Biochemist: Which surface of the target does this antibody Fv cover? The target is the carrier domain of AM-toxin synthetase AMT1 from Alternaria alternata: APDSVIARQLQGIWAQVLHVDPLAIGMDDSFFALGGDSIAAIRLVREARQTFSIGLTVADIFSFPSLGALAAIAKVIP

The starting Fv is: VH: EVQLVESGGGLVQPGGSLRLSCVASGLTLDINDISWVRQAPGKGLEWVSAILAGSGSTYYSDSVKGRFTISRDSSMNTLYLQMDSLRVEDTAVYFCARRVWYVDDTSPEEFNGFAYWGQGTLVTVSS VL: QSVVTQPPSVSAAPGQKVTISCSGGSFDSDDYYVSWYQQLPGTAPKLLIYDSSKRASGIPDRFSGSKSGTSATLDITGLQTGDEADYYCGTGDISTVRYVFGGGTKLTVL

Here is the predicted structure of the unmutated complex.
Amino acid sequence: APDSVIARQLQGIWAQVLHVDPLAIGMDDSFFALGGDSIAAIRLVREARQTFSIGLTVADIFSFPSLGALAAIAKVIP
Amino acid sequence: EVQLVESGGGLVQPGGSLRLSCVASGLTLDINDISWVRQAPGKGLEWVSAILAGSGSTYYSDSVKGRFTISRDSSMNTLYLQMDSLRVEDTAVYFCARRVWYVDDTSPEEFNGFAYWGQGTLVTVSS
Amino acid sequence: QSVVTQPPSVSAAPGQKVTISCSGGSFDSDDYYVSWYQQLPGTAPKLLIYDSSKRASGIPDRFSGSKSGTSATLDITGLQTGDEADYYCGTGDISTVRYVFGGGTKLTVL
């Protein structure tokens, strides 16, 4: 289960983008093992910025592909 | 420096098969979206196929779907295009090119277009 | 499915301005961006313009792009003989991965 506000926000976005149940997405799950690709990653980055003002790049997702790792490096844009 | 080097082109008869290779340096194929783009002699550019970073999902133009197969070998950092059931209209120079997707104005490596191209390899399908 | 149309040729004298047009029905959507490519004889294409109006690294200011409605344009000012090439527009949609090029425009500098 997500243990931060950003982790919960990203969990919701992952579920939307990957078309999976948000409750099935754990902190150690890989975006790519759940079926993510560069298209899904682009959608994730856009949704995170638009909905929650979270700044991420596609490169961030490839470098930190688990929900927990990605949440740890994500930052809210002022 | 990014380099994409295609090879494997040549003369083949209709109905034949050919396998193209694209060796990459300066980028890792596992985290980059690479396409094949072709150009028939004296004609324009045509997108042919792509393999996406991450899951490795593959996509094909309608003109080649079912006959061509794109793949990659991460250990050799090489992209392949297996071309089966070749037709005369497949005659072209085949380029591999890195597709970059736009995300925002501050990420210049993430825009929708082809920023890096190989020099191409010629495939001629003729009786 | 989308047809992207370019004039087959344009010409102008050195020092002048030329405009190359590119038309597509999907161009008025925010999800479609237009790129422009230069192909010198016997070479691979080279990216000039991305995101409809942004110059790629190392491309001089005399190249500029814009998009309005169902049309996009590439403007080249201060024409030089080295600008003689084929020019292609291209567009893609992130939802389909597919990419469509225009038919190309041959620029002659007279």

Structural biologist: It covers a loop at Gly36 and Asp37, the helix running from Ser38 through Arg46, and Phe62 on another helix. Antibody residues carry VH or VL and are numbered sequentially along each chain; unlabelled residues are the target's. Every structure, and every verdict on binding, comes from computation rather than measurement.

Biochemist: Does a design with VH D33E and L52G hold the target more tightly?

Structural biologist: Seemingly not; its predicted grip is far looser. VH Asp33 in CDR-H1 hydrogen-bonds to Ser38, and VH Leu52 in CDR-H2 rests against Asp37 and Ile39. Lengthening one and removing the other's side chain leaves no reliable pose.

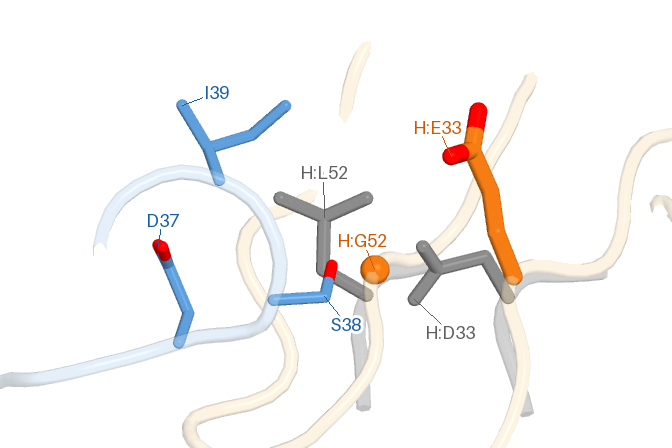
VH D33E and L52G overlaid on the earlier pose near Asp37, Ser38 and Ile39, with old side chains gray, new ones orange and target residues blue. Here and below, any dashes link polar atoms that lie close in one sampled model; a bond that most other predictions lack is treated as absent in the text.

Biochemist: Imagine VH I31N with V103D. How would affinity compare?

Structural biologist: Predicted affinity is roughly unchanged. VH Asn31 only grazes Phe62, where isoleucine nestled. In CDR-H3, VH Asp103 gives up valine's contact with Val45, but VH Pro108 takes it over, perhaps compensating. The baseline, our best design so far, stays.

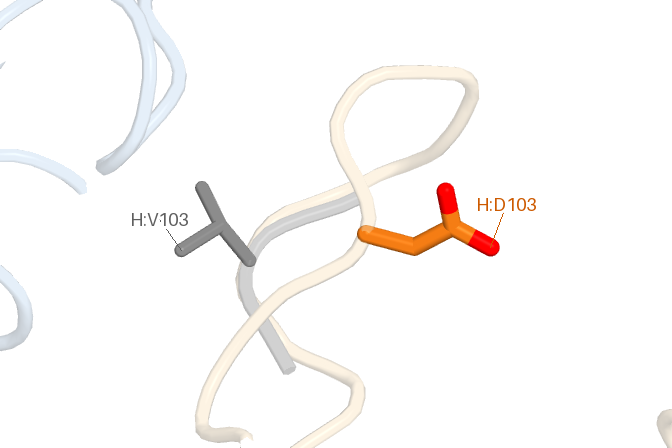
VH V103D, with the old binder overlaid on the new pose and no target residue close enough to draw.

Biochemist: Is VH D33N with VL I94Y a downgrade?

Structural biologist: Yes, a large predicted one, with no dependable placement. Asparagine removes the charge from Ser38's partner, while tyrosine adds bulk where VL Ile94 in CDR-L3 meets Arg46. Either could be responsible.

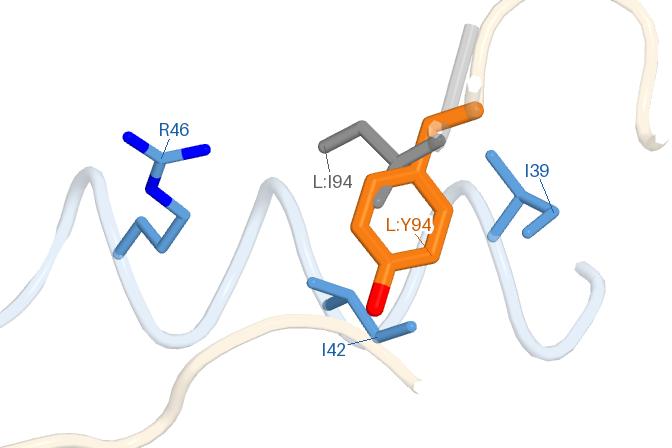
VL I94Y beside Ile39, Ile42 and Arg46.

Biochemist: Do VH A53I and S107N tighten the hold?

Structural biologist: No, the modelled hold is far weaker and the pose uncertain. VH Ala53 touches Phe62 and bonds backbone to backbone with Ser38, so isoleucine may crowd a close fit. VH Ser107 has no lasting contact to lose.

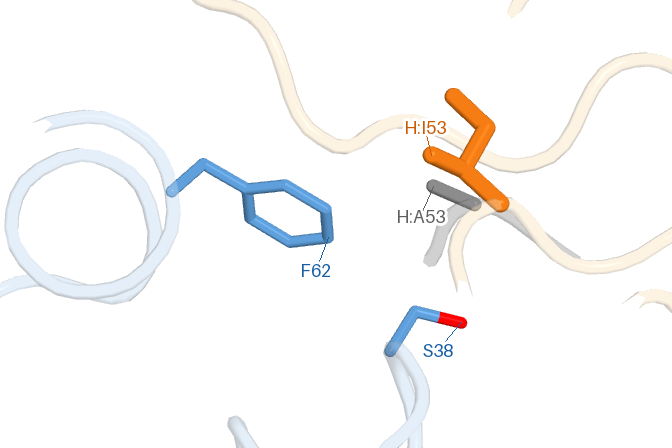
VH A53I beside Ser38 and Phe62.

Biochemist: Suppose we make VH S55A and VL D30I. What happens to affinity?

Structural biologist: It is predicted to rise. VH Ala55 keeps serine's backbone hydrogen bond to Gly36 and adds contact with Gly35; a methyl may suit that glycine loop. VL position 30, in CDR-L1, engages the target with neither side chain. Both substitutions enter the baseline.

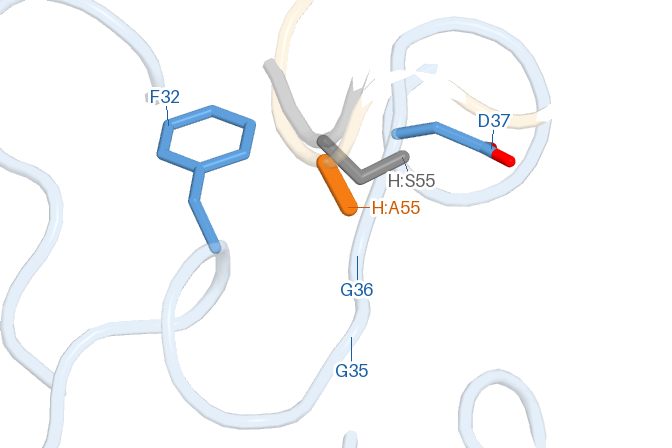
VH S55A beside Phe32, Gly35, Gly36 and Asp37.

Biochemist: Would VH D30E with G54D be a step down?

Structural biologist: A steep one, by prediction, and no convincing pose emerges. VH Asp30 brushes Phe62, while VH Gly54 skims Phe32, Gly36 and Phe62. A carboxylate replacing that glycine plausibly lacks both room and water.

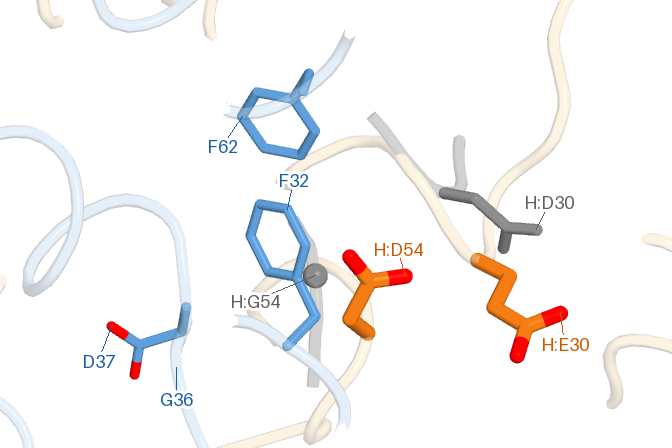
VH G54D and D30E near Phe32, Gly36, Asp37 and Phe62.

Biochemist: Does VH D30S with A55S grip more firmly?

Structural biologist: Apparently not; the computed grip loosens. VH Ser30 loses the faint Phe62 contact. VH Ser55 keeps the Gly36 bond and trades Gly35 contact for touching and hydrogen-bonding to Asp37. An extra hydrogen bond need not mean a better design.

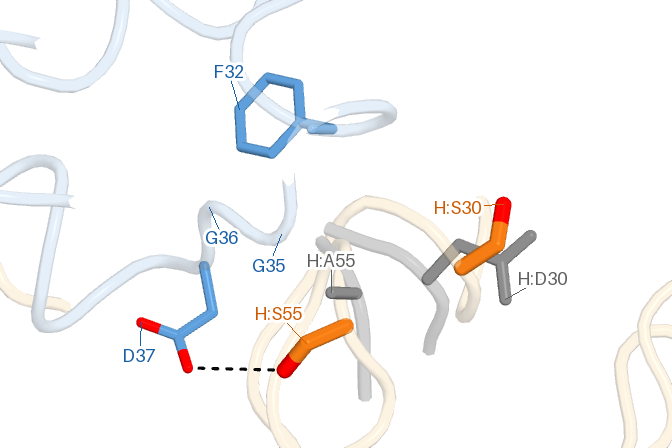
VH A55S and D30S near Phe32, Gly35, Gly36 and Asp37.

Biochemist: Picture VH A55G with E109S. How does that compare?

Structural biologist: Expected affinity is lower. VH Gly55 retains the Gly36 bond but loses Gly35, and VH Ser109 drops glutamate's contact with Arg46. The backbone bond from VH Ala53 to Ser38 also goes, perhaps because glycine loosens CDR-H2.

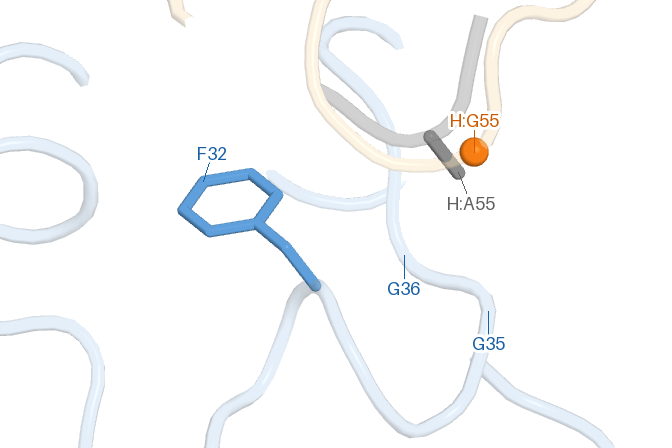
VH A55G beside Phe32, Gly35 and Gly36.

Biochemist: Should VH L52I with E109D count as a downgrade?

Structural biologist: Yes, a severe one in the prediction, without a trustworthy pose. Isoleucine branches nearer the backbone than leucine and may fit Asp37 and Ile39 poorly, while the shorter aspartate may fall short of Arg46.

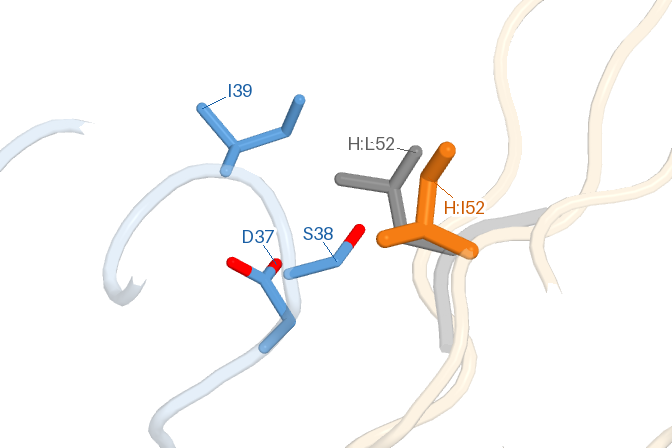
VH L52I beside Asp37, Ser38 and Ile39.

Biochemist: Is the hold tighter with VH D33V and VL I94E?

Structural biologist: It is predicted to be much looser, and the placement is unresolved. Valine's side chain cannot hydrogen-bond to Ser38, and glutamate puts charge where VL Ile94 now lies against hydrophobic Ile42.

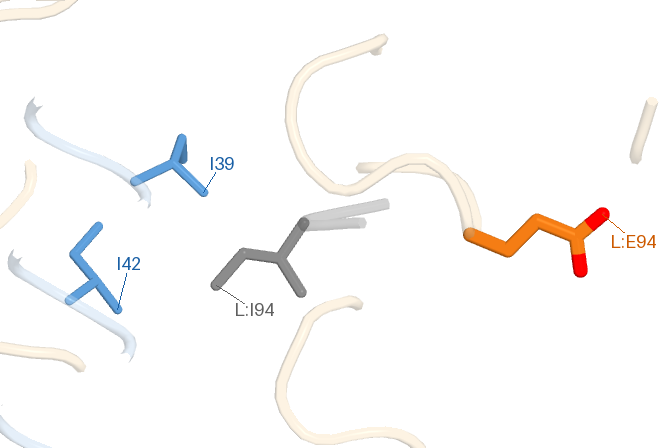
VL I94E overlaid on the earlier pose near Ile39 and Ile42.

Biochemist: Imagine VH I31N paired with F114K. Where does affinity go?

Structural biologist: Up, in the prediction. VH Asn31 again only grazes Phe62, and VH position 114 in CDR-H3 makes no stable contact before or after. But the pose shifts: VH Thr106 reaches Thr57, and Arg46 gains hydrogen bonds from VL Tyr33 and the VL Ile30 backbone. The benefit may therefore be indirect. Both substitutions are carried forward.

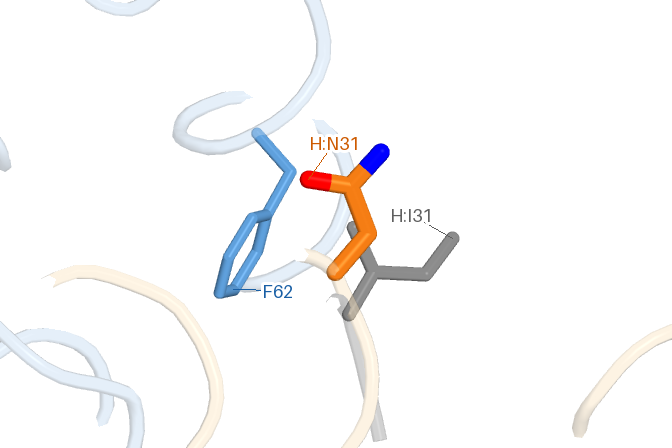
VH I31N beside Phe62.

Biochemist: Is VH D33P with G54L a step backward?

Structural biologist: A long one, computationally, with no credible pose. Proline removes the side-chain bond to Ser38, and leucine needs space where glycine lies close to Phe32, Gly36, Asp37 and Phe62.

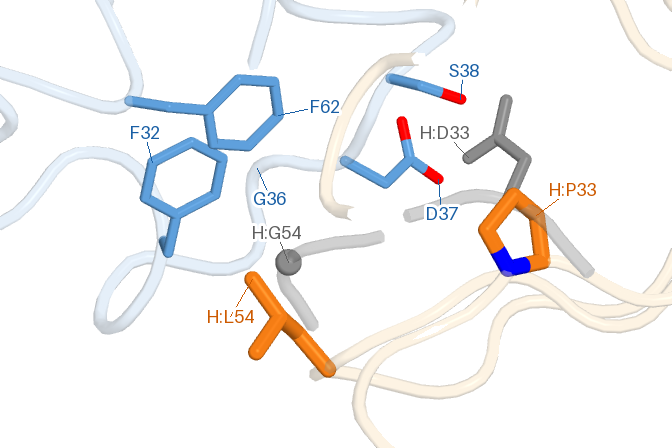
VH G54L and D33P near Phe32, Gly36, Asp37, Ser38 and Phe62.

Biochemist: Do VH Y102F and F111W strengthen the grip?

Structural biologist: Seemingly not; the predicted grip stays similar. Neither ring at VH position 102 engages the target. VH Trp111 reaches Ala59 and Phe62, unlike phenylalanine, but VH Thr106 leaves Thr57, possibly cancelling the gain. The baseline stands.

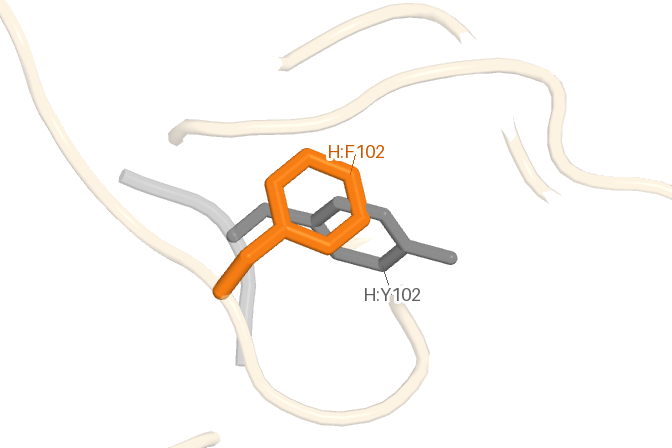
VH Y102F, with no target residue close enough to draw.

Biochemist: How would affinity compare with VH W101I and VL V34L?

Structural biologist: It is modelled as higher. VH Trp101 initially lay against Ile39 and Ile42, but in this baseline neither position has a persistent contact, nor does either replacement. Instead, VH Tyr102 settles against Ile42 and VL Asp31 forms a salt bridge with Arg43, while the VH Thr106 contact with Thr57 and the VL Ile94 backbone bond to Arg43 disappear. The substitutions may reshape neighbouring loops. Both join the baseline.

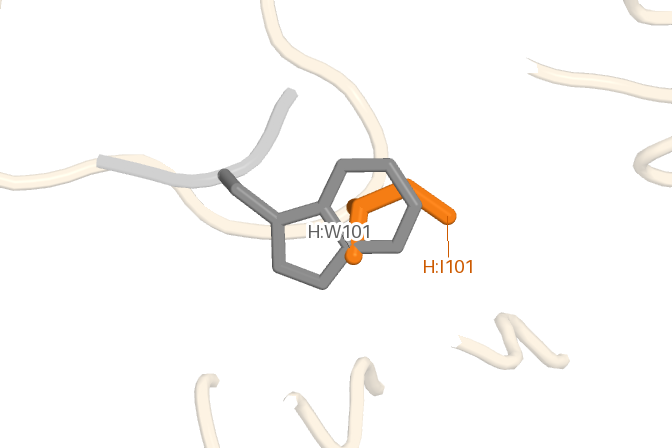
VH W101I, with no target residue near enough to show.

Biochemist: Is VH G54Y with Y102W a downgrade?

Structural biologist: Yes, a major predicted one, lacking a well-defined pose. Tryptophan could disturb the fit of VH Tyr102 against Ile42. And this is another enlargement of VH Gly54 to fare badly, suggesting little room beside the target loop.

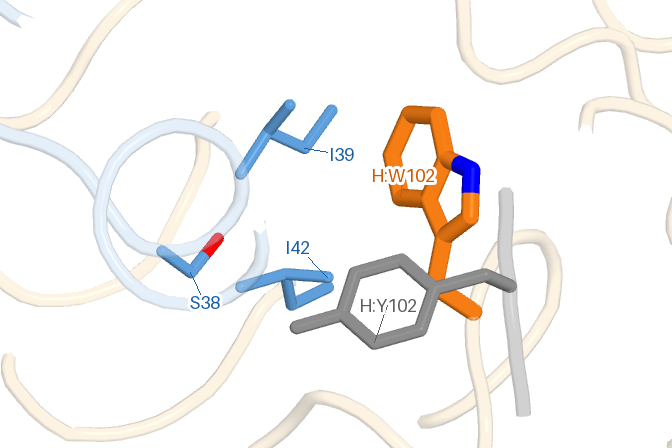
VH Y102W overlaid on the earlier pose near Ser38, Ile39 and Ile42.

Biochemist: Does VH T106W with VL I94E hold on more tightly?

Structural biologist: No, its predicted hold weakens. VH position 106 moves from Val58 to Arg49, and VL Glu94 trades hydrophobic contact with Ile39 and Ile42 for a salt bridge to Arg46. VH Tyr102 gains Ser38 and Ile39, and the VH Val103 backbone bonds to Arg46. However, VL Ile30 loses Arg46 and VL Asp31 loses Arg43, so the new contacts seem not to repay those displaced.

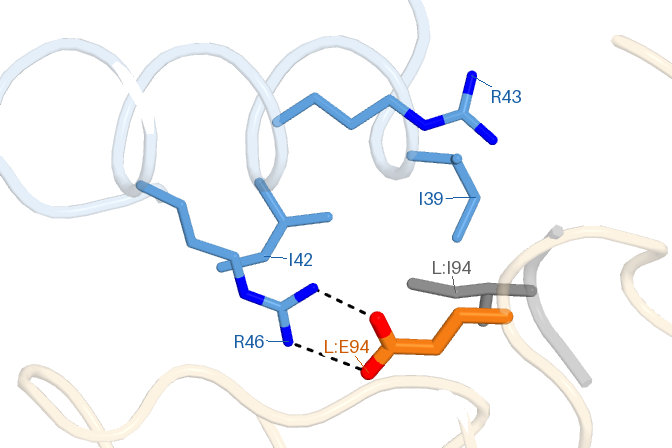
VL I94E beside Ile39, Ile42, Arg43 and Arg46.

Biochemist: Imagine VH A55S together with F111W. How does affinity compare?

Structural biologist: Computed affinity is lower. VH Ser55 keeps alanine's contacts and adds hydrogen bonds to the Gly35 and Gly36 backbone. VH Trp111 gains Val58, Ala59 and Phe62, VH Tyr102 gains Ser38, and VH Pro108 gains Ala59. These contacts don't explain the decline, though both returns to serine fare worse, hinting at a cost for burying its hydroxyl.

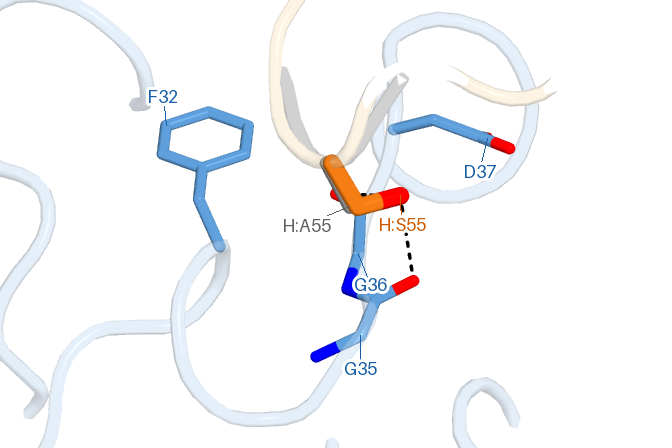
VH A55S near Phe32, Gly35, Gly36 and Asp37.

Biochemist: Would VH A53G with A55G be a step down?

Structural biologist: Yes, a large predicted drop. The backbone bonds to Ser38 and Gly36 survive, but the contacts with Phe62 and Gly35 leave with the methyls. The resulting run of glycines probably makes CDR-H2 floppier too.

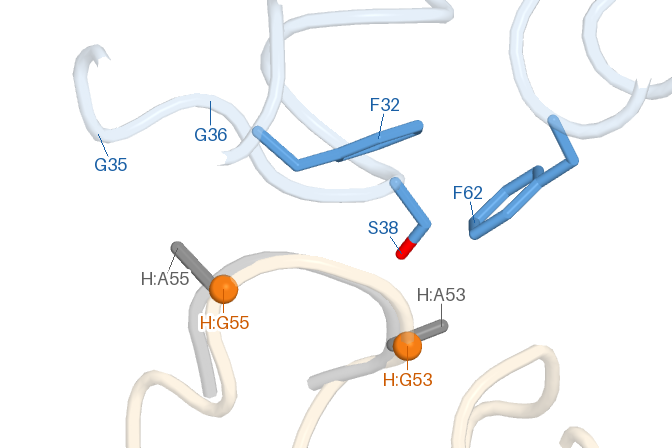
VH A55G and A53G near Phe32, Gly35, Gly36, Ser38 and Phe62.

Biochemist: Which design is best overall?

Structural biologist: The one carrying VH I31N, S55A, W101I and F114K with VL D30I and V34L. It is predicted to bind far better than the start, with a confidently modelled interface. Its sequence is: VH: EVQLVESGGGLVQPGGSLRLSCVASGLTLDNNDISWVRQAPGKGLEWVSAILAGAGSTYYSDSVKGRFTISRDSSMNTLYLQMDSLRVEDTAVYFCARRVIYVDDTSPEEFNGKAYWGQGTLVTVSS VL: QSVVTQPPSVSAAPGQKVTISCSGGSFDSIDYYLSWYQQLPGTAPKLLIYDSSKRASGIPDRFSGSKSGTSATLDITGLQTGDEADYYCGTGDISTVRYVFGGGTKLTVL

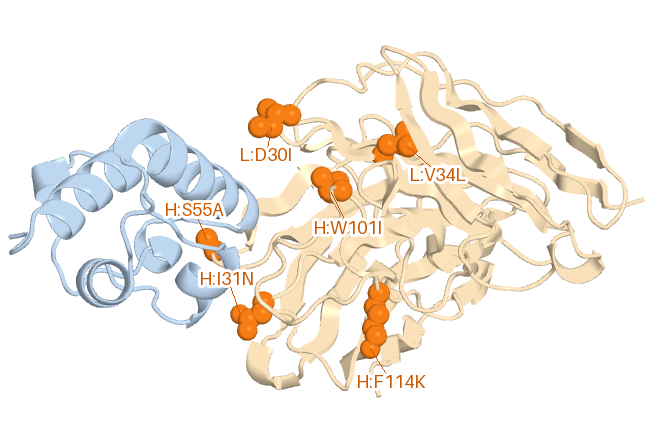
The whole final complex, with the target pale blue, the binder pale orange and side chains that differ from the start as orange spheres.

Biochemist: So what does this target want from a binder?

Structural biologist: Around Gly35 to Ser38, the predictions favor a close fit: VH Asp33 bonding to Ser38, VH Leu52 against Asp37 and Ile39, and VH Ser57 bonding to Asp37. They favor alanine at VH positions 53 and 55, supplying backbone bonds and small nonpolar contacts, with glycine between.

Ile39 and Ile42 suit hydrophobic partners, here VL Ile94, VL Val97 and VH Tyr102, while VH Thr106 and VH Pro108 cover Val58 and Phe62. Arg43 and Arg46 suit an acidic, polar CDR-L1: VL Asp31 pairs with both, and VL Tyr33 and the VL Ile30 backbone bond to Arg46.

Since substitutions came in pairs, individual preferences remain inferences. Still, the predictions discourage replacing VH Asp33 or VH Leu52, enlarging VH Gly54, exchanging either of those alanines, or putting glutamate or tyrosine at VL position 94.